# Fitting a nanobody to a restriction endonuclease

A protein surface that mixes oily and charged groups poses two problems at once. A binder must cover the nonpolar patches closely enough to exclude water, yet avoid burying charges without partners. The site studied here, on a restriction endonuclease from Oxalobacteraceae, was such a surface, with aromatic and aliphatic side chains lying among arginines and lysines. The sequence used may represent just one domain of the enzyme.

Target sequence: MSLKKLRQLRRQAFEKQNHLCYYCKLPMWEQDQQQFARGQGVPARLVKYGRCTAEHLVARKDGGRDLPENIVAACLWCNASRHRGRQHCAPDPTAYKTRVSQLVGQGIWHPVIASKLARALT

Starting nanobody (VHH): QVQLVESGGGLVQPGGSLRLSCAASGFTDPPFPMGWYRQAPGKQRELVARFDILEGIIYADSVKGRFTISGDNAKNTVYLQMNSLKPEDTAVYYCNAETMNDENYRNWIHYWGQGTQVTVSS

Computed backbone of the complex, before any changes:
């Protein structure tokens, strides 16, 4: 599968989702991270976690394909967290979305959210 | 340089208590997940307690109700309060932390401390 097709699918999902992450519903950015950091009040060191990525609902290692029905736009944090580790299949997309929503509601999911409480740690 | 430094181990009688500390330094972001593993002589390293991304706080069955994991974001430190210690808790206790791998965000980077010895005996 080409990177051009994957970027096109991601962009289509990003627009369909009104620039919000499929899982956590937080804003994402594609190209202008400086504008995003200023607009969202996000420290530069954490802005990467809001980057828009192509999320495979069925992971490639589990046989997922680069098709419109399998690609959503998800922020880097949600995408990487869902696919972390090599021992198990990624969590079911619906179950993961529900769990992420719960953690977002508790204010403990995303590094951007946590960073607003923890700026003195360094 | 990224470092995890454990402290608080020692020799204690059965039924006693110890508190382990793990100070994290040199990380650009606070590492997450974080937790404690242990390895007894002749055995494989096993999970003791961890702050997990999705599951929250996880304990091994053998320590539930006796051990408590906690954290201090201001000090970038994770603690393990160990109460009602038993001879079978004798092990080297290791702090573990993970960070996202920017080059392969599905294959996170693990960091380990050098360990602190806990010995429970008469």
């Amino acid at each position: 599968m080409s990177l051009k097709k994957l970027r096109q699918l991601r962009r289509q999902a990003f627009e369909k989702q009104n620039h919000l992450c499929y899982y956590c519903k937080l804003p994402m950015w594609e190209q202008d991270q400086q504008q995003f950091a200023r607009g969202q009040g996000v420290p530069a060191r954490l802005v990467k976690y809001g980057r828009c990525t192509a999320e495979h609902l069925v992971a490639r290692k589990d046989g997922g394909r680069d098709l419109p029905e399998n690609i959503v736009a998800a922020c880097l944090w949600c995408n990487a967290s869902r696919h972390r580790g090599r021992q198990h299949c990624a969590p079911d997309p619906t179950a993961y979305k529900t769990r992420v929503s719960q953690l977002v509601g508790q204010g403990i999911w995303h590094p951007v959210i946590a960073s607003k409480l923890a700026r003195a740690l360094t | 340089q990224v470092q995890l430094v454990e402290s608080g181990g020692g020799l204690v009688q059965p039924g006693g208590s110890l508190r382990l500390s793990c100070a994290a330094s040199g990380f650009t972001d606070p590492p997450f997940p974080m937790g404690w593993y242990r390895q007894a002589p002749g055995k494989q390293r096993e999970l003791v307690a961890r702050f997990d991304i999705l599951e929250g706080i996880i304990y091994a069955d053998s320590v539930k109700g006796r051990f408590t994991i906690s954290g201090d974001n201001a000090k970038n430190t994770v603690y393990l309060q160990m109460n009602s210690l038993k001879p079978e808790d004798t092990a080297v206790y290791y702090c573990n932390a993970e960070t996202m791998n920017d080059e392969n965000y599905r294959n996170w980077i693990h960091y380990w401390g050098q360990g602190t010895q806990v010995t429970v005996s008469s």

All structures and binding changes described here came from computation, not from observation. Residues are numbered sequentially along each chain rather than by an antibody scheme. Each variant was built on the best design so far, the incumbent, and compared with it. Mutations always refer to the binder, whose three binding loops are CDR1, CDR2 and CDR3.

## CDR3 and the helical face

The takeaway for T28L with Y105F was that predicted binding held steady. In CDR3, Y105 had rested against the target's L76, N79 and A80, and phenylalanine kept L76 and A80 but let go of N79. The binder's R106 also lost a backbone hydrogen bond to target G85. In CDR1, L28 made no lasting contact, although neighbouring D29 reached target L46. These changes apparently balanced, and the starting design remained the incumbent.

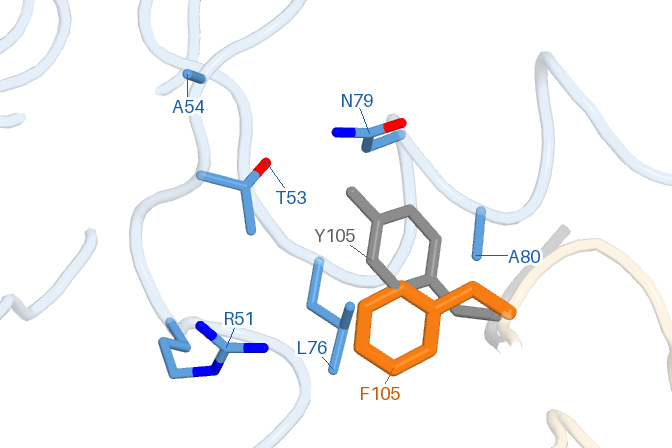
Y105F is shown near target L76, N79 and A80, with the old side chain gray, the new one orange and target residues blue. The close-ups each come from a single predicted structure, whose polar contacts are dashed; some don't hold up in repeat predictions, and the text doesn't count them.

Next came M100F with N104W, both in CDR3, which tended to worsen predicted binding. M100 had lain against the target's Y49, L76, W77 and A80, while N104 had no regular partner. The variant could not be placed reliably on the target, so no new contacts were available to explain the loss. Neither mutation was kept.

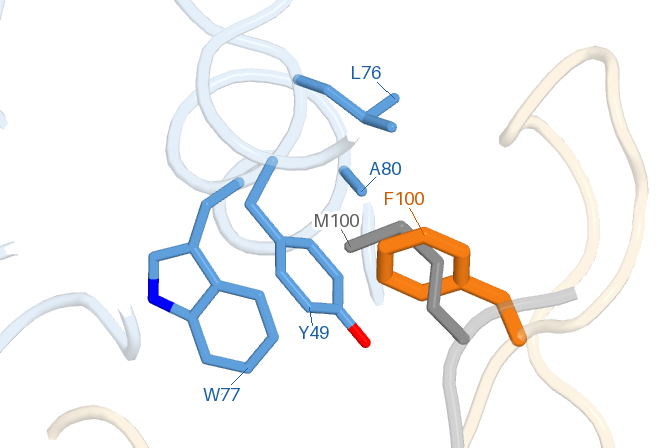
M100F is shown with target Y49, L76, W77 and A80.

## CDR1 and its neighbours

Binding was examined for the P31I, P33A, F51L variant, and the computed result was a gain over the incumbent. In CDR1, I31 and A33 only brushed target L117, and the contact between P33 and target R84 was given up. In CDR2, L51 met target L121, where phenylalanine had had no partner. The binder also settled differently, bringing its P30 against the target's W77 and P111 and its F32 against S81. Proline restricts the backbone, so removing two may have let CDR1 fit the surface more closely. All three mutations were carried forward.

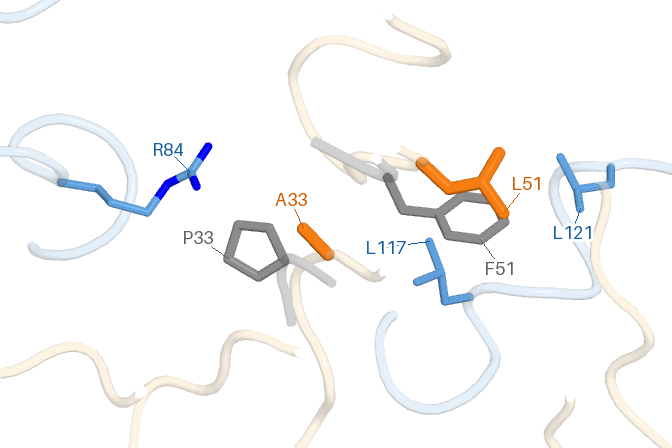
P33A and F51L are shown with target R84, L117 and L121.

Once P30N, F32M, I57L and W108F were in place, the binder was predicted to hold the target more loosely. P30 had nestled among the target's L46, Y49, W77 and P111, whereas polar asparagine only grazed Y49 and W77. M32 lost target W109, F108 in CDR3 lost S81, and L57 in CDR2 lost a faint touch on L121. As the binder moved, its D29 traded links to target K48 and Y49 for a salt bridge to R45. Thinner packing at several points probably explained the loss, and the variant was set aside.

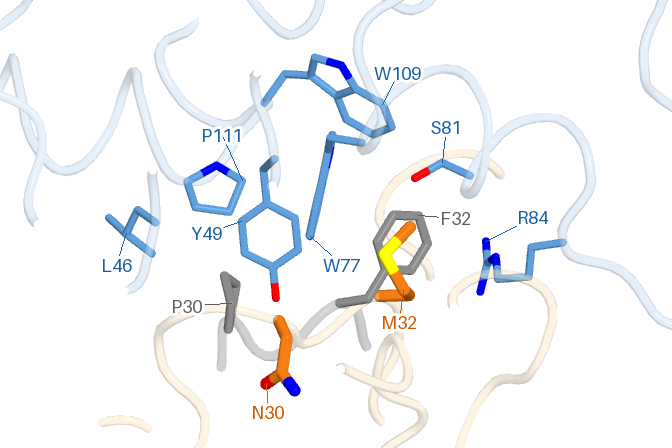
F32M and P30N are shown with target L46, Y49, W77, S81, R84, W109 and P111.

For F32Y with D102E, the takeaway was that modelled binding improved. Tyrosine kept the ring against the target's W77, S81 and R84, and although it lost W109, it added a hydrogen bond to S81. In CDR3, D102 had no stable partner in the incumbent, but glutamate, one methylene longer, formed a salt bridge with target K48 and leaned on L76. The binder shifted, and its Y105 gained a backbone hydrogen bond to target G85. Either mutation could have supplied the benefit, and both entered the incumbent.

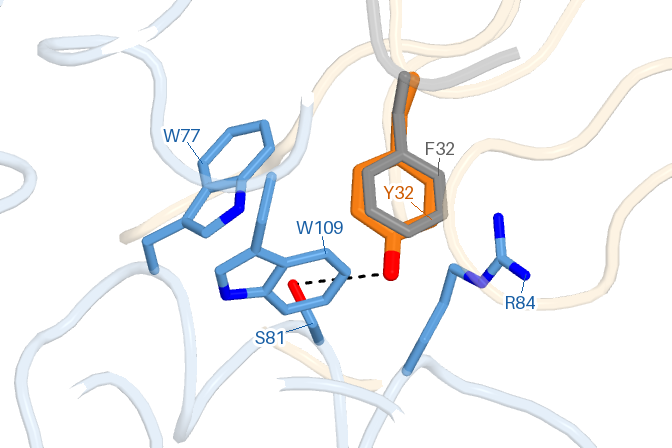
F32Y is shown with target W77, S81, R84 and W109.

## CDR2 and the basic rim

The combination R50G, L54Y, T99V and N107D tended to improve predicted binding. R50 in CDR2 had held a positive charge near the target's R84 and R86, and glycine presumably relieved that repulsion. In CDR3, D107 formed a salt bridge with target R86 that asparagine had not offered, while V99, like threonine, stayed clear of the interface. Y54 kept the leucine's contacts with target Y96 and W109 and its backbone hydrogen bond to R99, and now also lay against that arginine. Better charge matching and broader packing were both plausible causes, and the four mutations were retained together.

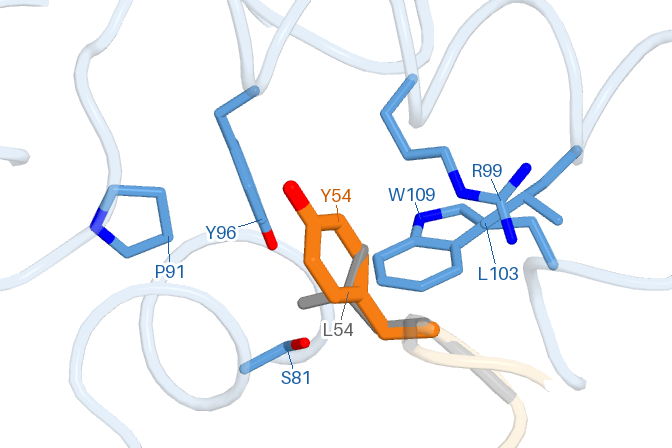
L54Y is shown with target Y96, R99, W109 and nearby residues.

When the D29F, P30H variant was examined, the computed result was a loss relative to the incumbent. In CDR1, D29 had made a salt bridge with target K48 and a hydrogen bond to Y49. Phenylalanine could make neither and merely skimmed K48. H30 retained the target's W77 and P111 but not L46 or Y49, and the bond from binder Y32 to target S81 also disappeared. The loop seemed to have lost both polar anchoring and fit, and the incumbent stood.

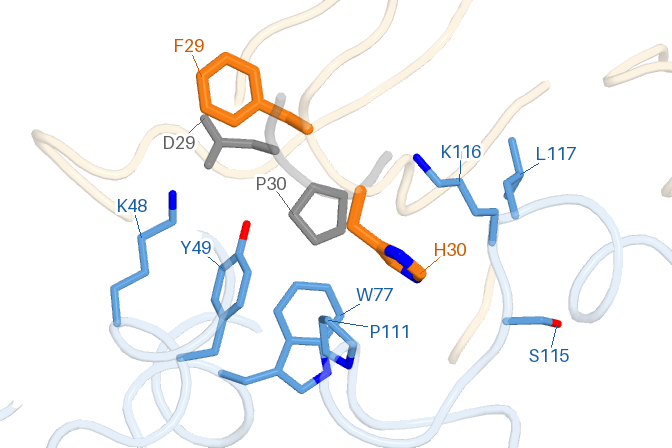
P30H and D29F are shown with target K48, Y49, W77 and P111.

With Y32L, A33P, Y54F and E55D installed, the binder was expected to bind far more loosely. L32 kept none of the tyrosine's contacts, and as the binder moved, its P30 left target Y49 and W77 and its D29 left K48. F54 still covered the target's Y96, R99 and W109 and added P91, but lost the backbone bond to R99. P33 brushed target R84 as alanine had, and D55 lost a marginal contact with R99. Disruption of CDR1 looked the likeliest cause, and nothing was carried forward.

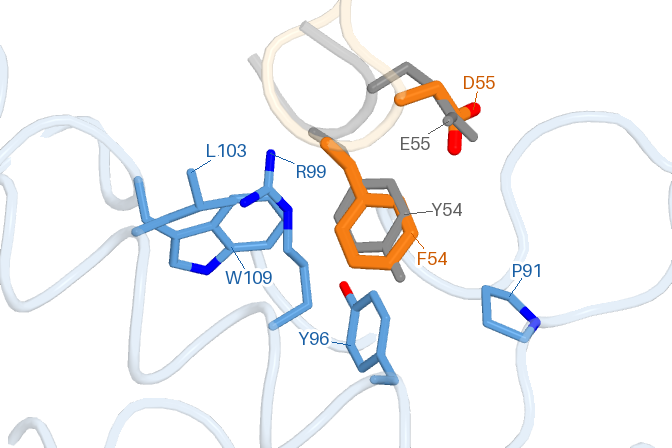
Y54F and E55D are shown with target P91, Y96, R99, L103 and W109.

The takeaway for Y32K, Y54S and R106E was that predicted binding deteriorated sharply. K32 preserved the hydrogen bond to target S81 but brought a positive charge close to R84. S54 kept its backbone bond to target R99, which requires no particular side chain, yet lost all the ring's packing. E106 found a salt bridge with target K61, while binder Y105 parted from H83 and G85. The new ion pair evidently could not offset these losses, and the variant was dropped.

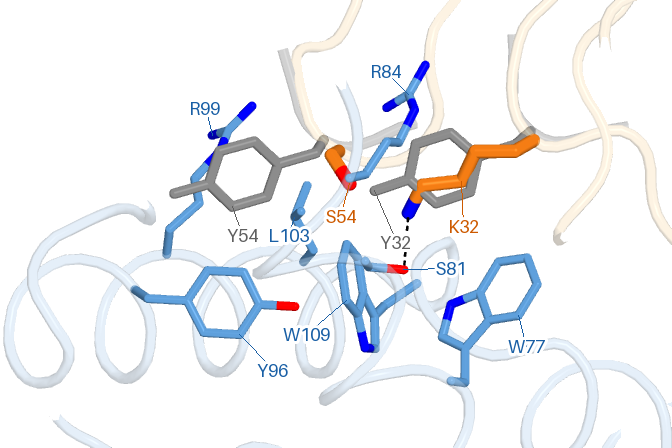
Y32K and Y54S are shown with target W77, S81, R84, Y96, R99 and W109.

## CDR3 and the arginine-rich loop

The CDR3 mutations Y105I, R106E and W108D together tended to worsen predicted binding greatly. I105 held only the target's N79 and A80, while E106 took over the contact with H83 and the backbone bond to G85. W108 had spanned target A80, S81 and R84, but aspartate touched only R84 and formed no salt bridge. The binder shifted, and its Y32 lost the bond to S81. Negative charge appeared a poor substitute for aromatic surface, even beside arginine, so the incumbent was unchanged.

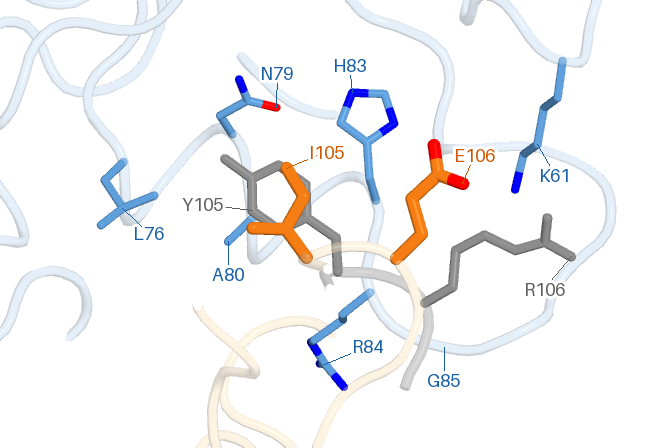
Y105I and R106E are shown with target K61, L76, N79, A80, H83, R84 and G85.

Examination of the Y54F, E55R, R106T, D107G variant gave a computed loss against the incumbent. F54 reproduced the tyrosine's contacts, suggesting that the ring mattered more there than the hydroxyl. R55, T106 and G107 found no lasting partners, so the salt bridge to target R86 vanished. The binder moved, and its Y105 again lost target H83 and G85. A weaker hold on this target loop was a reasonable explanation, and the mutations were not kept.

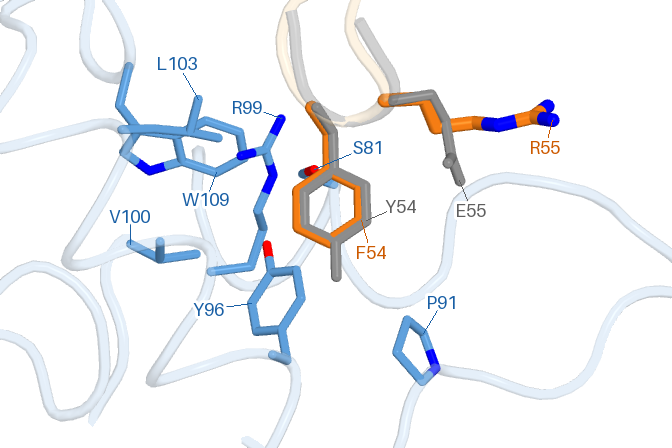
Y54F and E55R are shown with target Y96, R99, W109 and surrounding residues.

Once Y54V and E98S were introduced, the modelled binder held the target much more loosely. Valine kept the backbone bond to target R99 and touched W109, but no longer lay against Y96 or R99. In CDR3, S98 replaced a salt bridge to target R84 with a hydrogen bond. Each side chain thus preserved only part of its predecessor's role, and the two losses probably added up. The incumbent remained.

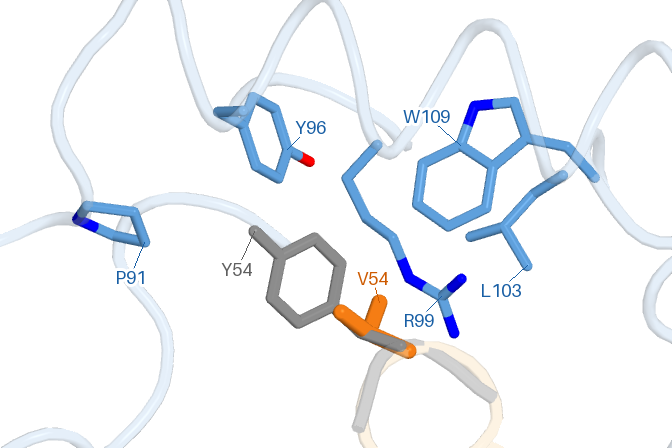
Y54V is shown with target P91, Y96, R99, L103 and W109.

For T28V, P30G, M100F and Y105M, the takeaway was that computed binding deteriorated. V28 made no regular contact, G30 only grazed target Y49 and W77, and M105 retained A80 alone. The binder shifted, and its D29 swung from target K48 and Y49 toward R45. F100, however, kept the methionine's contacts and added target L76, so simple lack of room was a doubtful explanation for the earlier M100F, N104W result. Here, lost packing at binder positions 30 and 105 seemed more likely responsible. The variant was discarded.

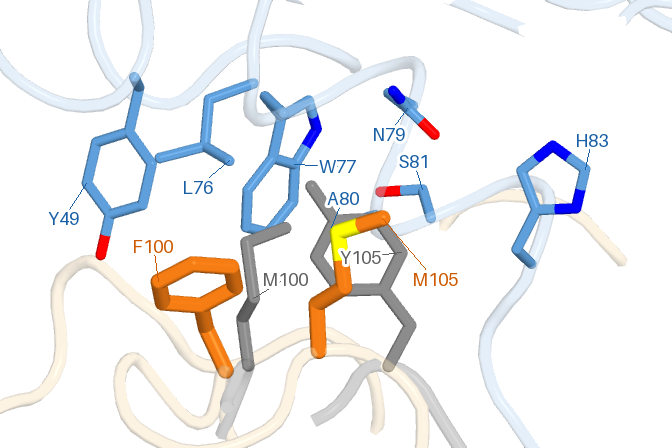
Y105M and M100F are shown with target Y49, L76, W77, N79, A80, S81 and H83.

## The surface around target W77

The set P30Y, G56Q, R106K and W108Y tended to weaken predicted binding severely. No dependable complex emerged, leaving the cause unresolved. P30 and W108 had been well engaged, whereas G56 in CDR2 and R106 in CDR3 had only skirted the target, so the two tyrosines were natural but unproven suspects. The incumbent was retained.

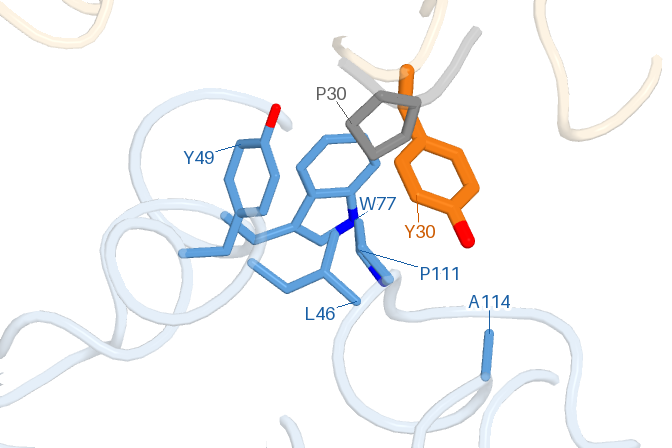
P30Y is shown with target L46, Y49, W77, P111 and A114.

Binding was next examined for P30N, I53L, Y105I and D107M, and the predicted result was a loss relative to the incumbent. N30 again made only glancing contact, and binder D29 again exchanged target K48 and Y49 for R45. I105 held just the target's L76 and A80, and neutral M107 could not pair with R86. In CDR2, L53 kept target W77 and W109 and added L117, apparently too little to compensate. None of the mutations was kept.

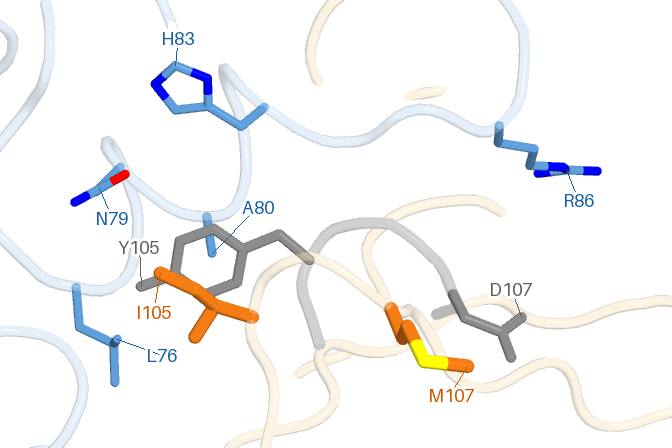
Y105I and D107M are shown with target L76, N79, A80, H83 and R86.

After Y32F, Y54L and R106G were made, the binder was predicted to bind more loosely. The first two restored starting residues, giving up the hydrogen bond to target S81 and the packing against R99, although F32 regained W109. G106 remained peripheral, but the binder moved and its Y105 lost target H83 and G85. The result was consistent with both tyrosines being useful, though the glycine may have shared the blame. The incumbent stood.

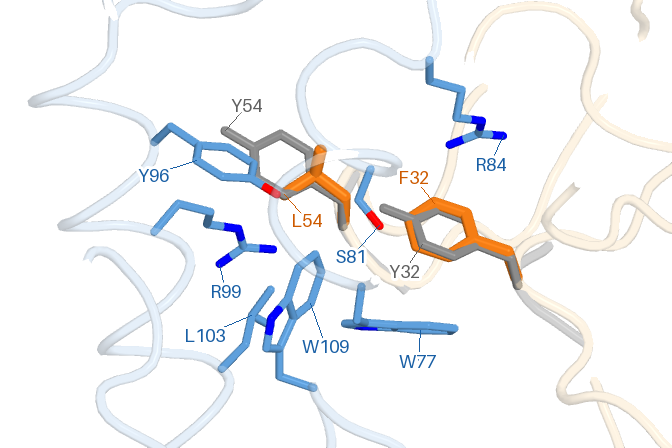
Y54L and Y32F are shown with target W77, S81, R84, Y96, R99 and W109.

The takeaway for Y32G, Y105N, R106S and W108V was a steep decline in predicted binding. The binding arrangement was too uncertain for contacts to be assigned. The mutations had removed three rings that together covered the target's helical face from L76 to R84, which plausibly left too little surface to position the binder. This variant was set aside.

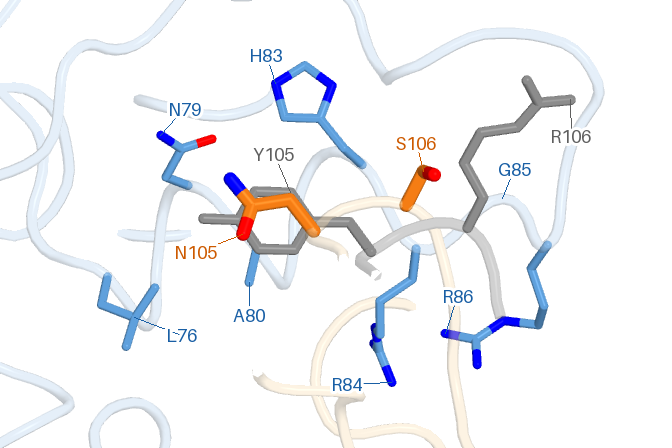
Y105N and R106S are shown with target L76, N79, A80, H83, R84, G85 and R86.

The trio P30F, Y32R and M100V tended to worsen modelled binding markedly. F30 lost target L46 but still covered Y49, W77 and P111 and made a backbone hydrogen bond to Y49. R32, like lysine before it, kept the bond to target S81 while placing positive charge near R84. The shorter V100 lost target W77 and scarcely reached Y49 and A80. Repulsion and reduced packing probably acted together, and the mutations were not retained.

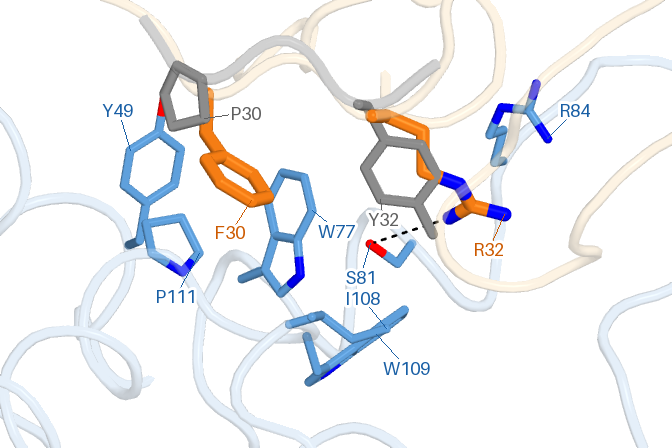
P30F and Y32R are shown with target Y49, W77, S81, R84, W109 and P111.

## The assembled interface

The best design carried P31I, F32Y, P33A, R50G, F51L, L54Y, T99V, D102E and N107D. It was predicted to bind far better than the starting nanobody, and its interface was modelled with confidence.

Final sequence: QVQLVESGGGLVQPGGSLRLSCAASGFTDPIYAMGWYRQAPGKQRELVAGLDIYEGIIYADSVKGRFTISGDNAKNTVYLQMNSLKPEDTAVYYCNAEVMNEENYRDWIHYWGQGTQVTVSS

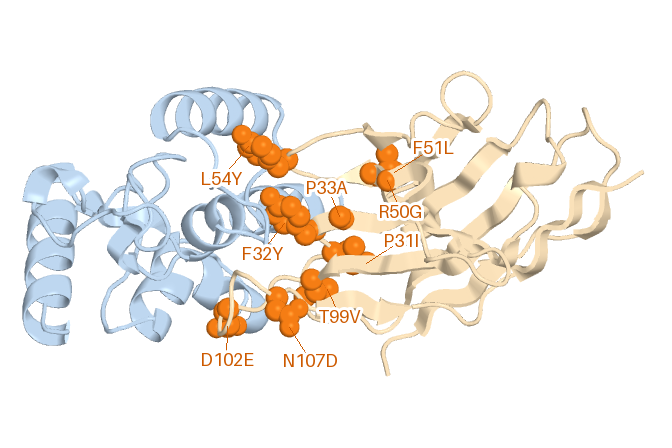
The whole final complex is shown with the target pale blue, the binder pale orange and the side chains that differ from the start as orange spheres.

Because mutations were always made in groups, the preferences at single positions remained inferences. The predictions favored a nonpolar core around target W77, formed by the binder's compact P30, aliphatic I53, long M100 and aromatic Y32, whose hydroxyl could bond to target S81. They also favored broad rings on either side: Y54 against the target's Y96, R99 and W109, and Y105 and W108 along the helical face around A80.

Around that core, the predictions favored acidic side chains with enough reach to pair with the target's basic ones: D29 and E102 with K48, D52 and E98 with R84, and D107 with R86. They disfavored positive charge near target R84, as at binder positions 32 and 50, along with replacing P30, removing those acids, or exchanging the interface rings for small or charged side chains.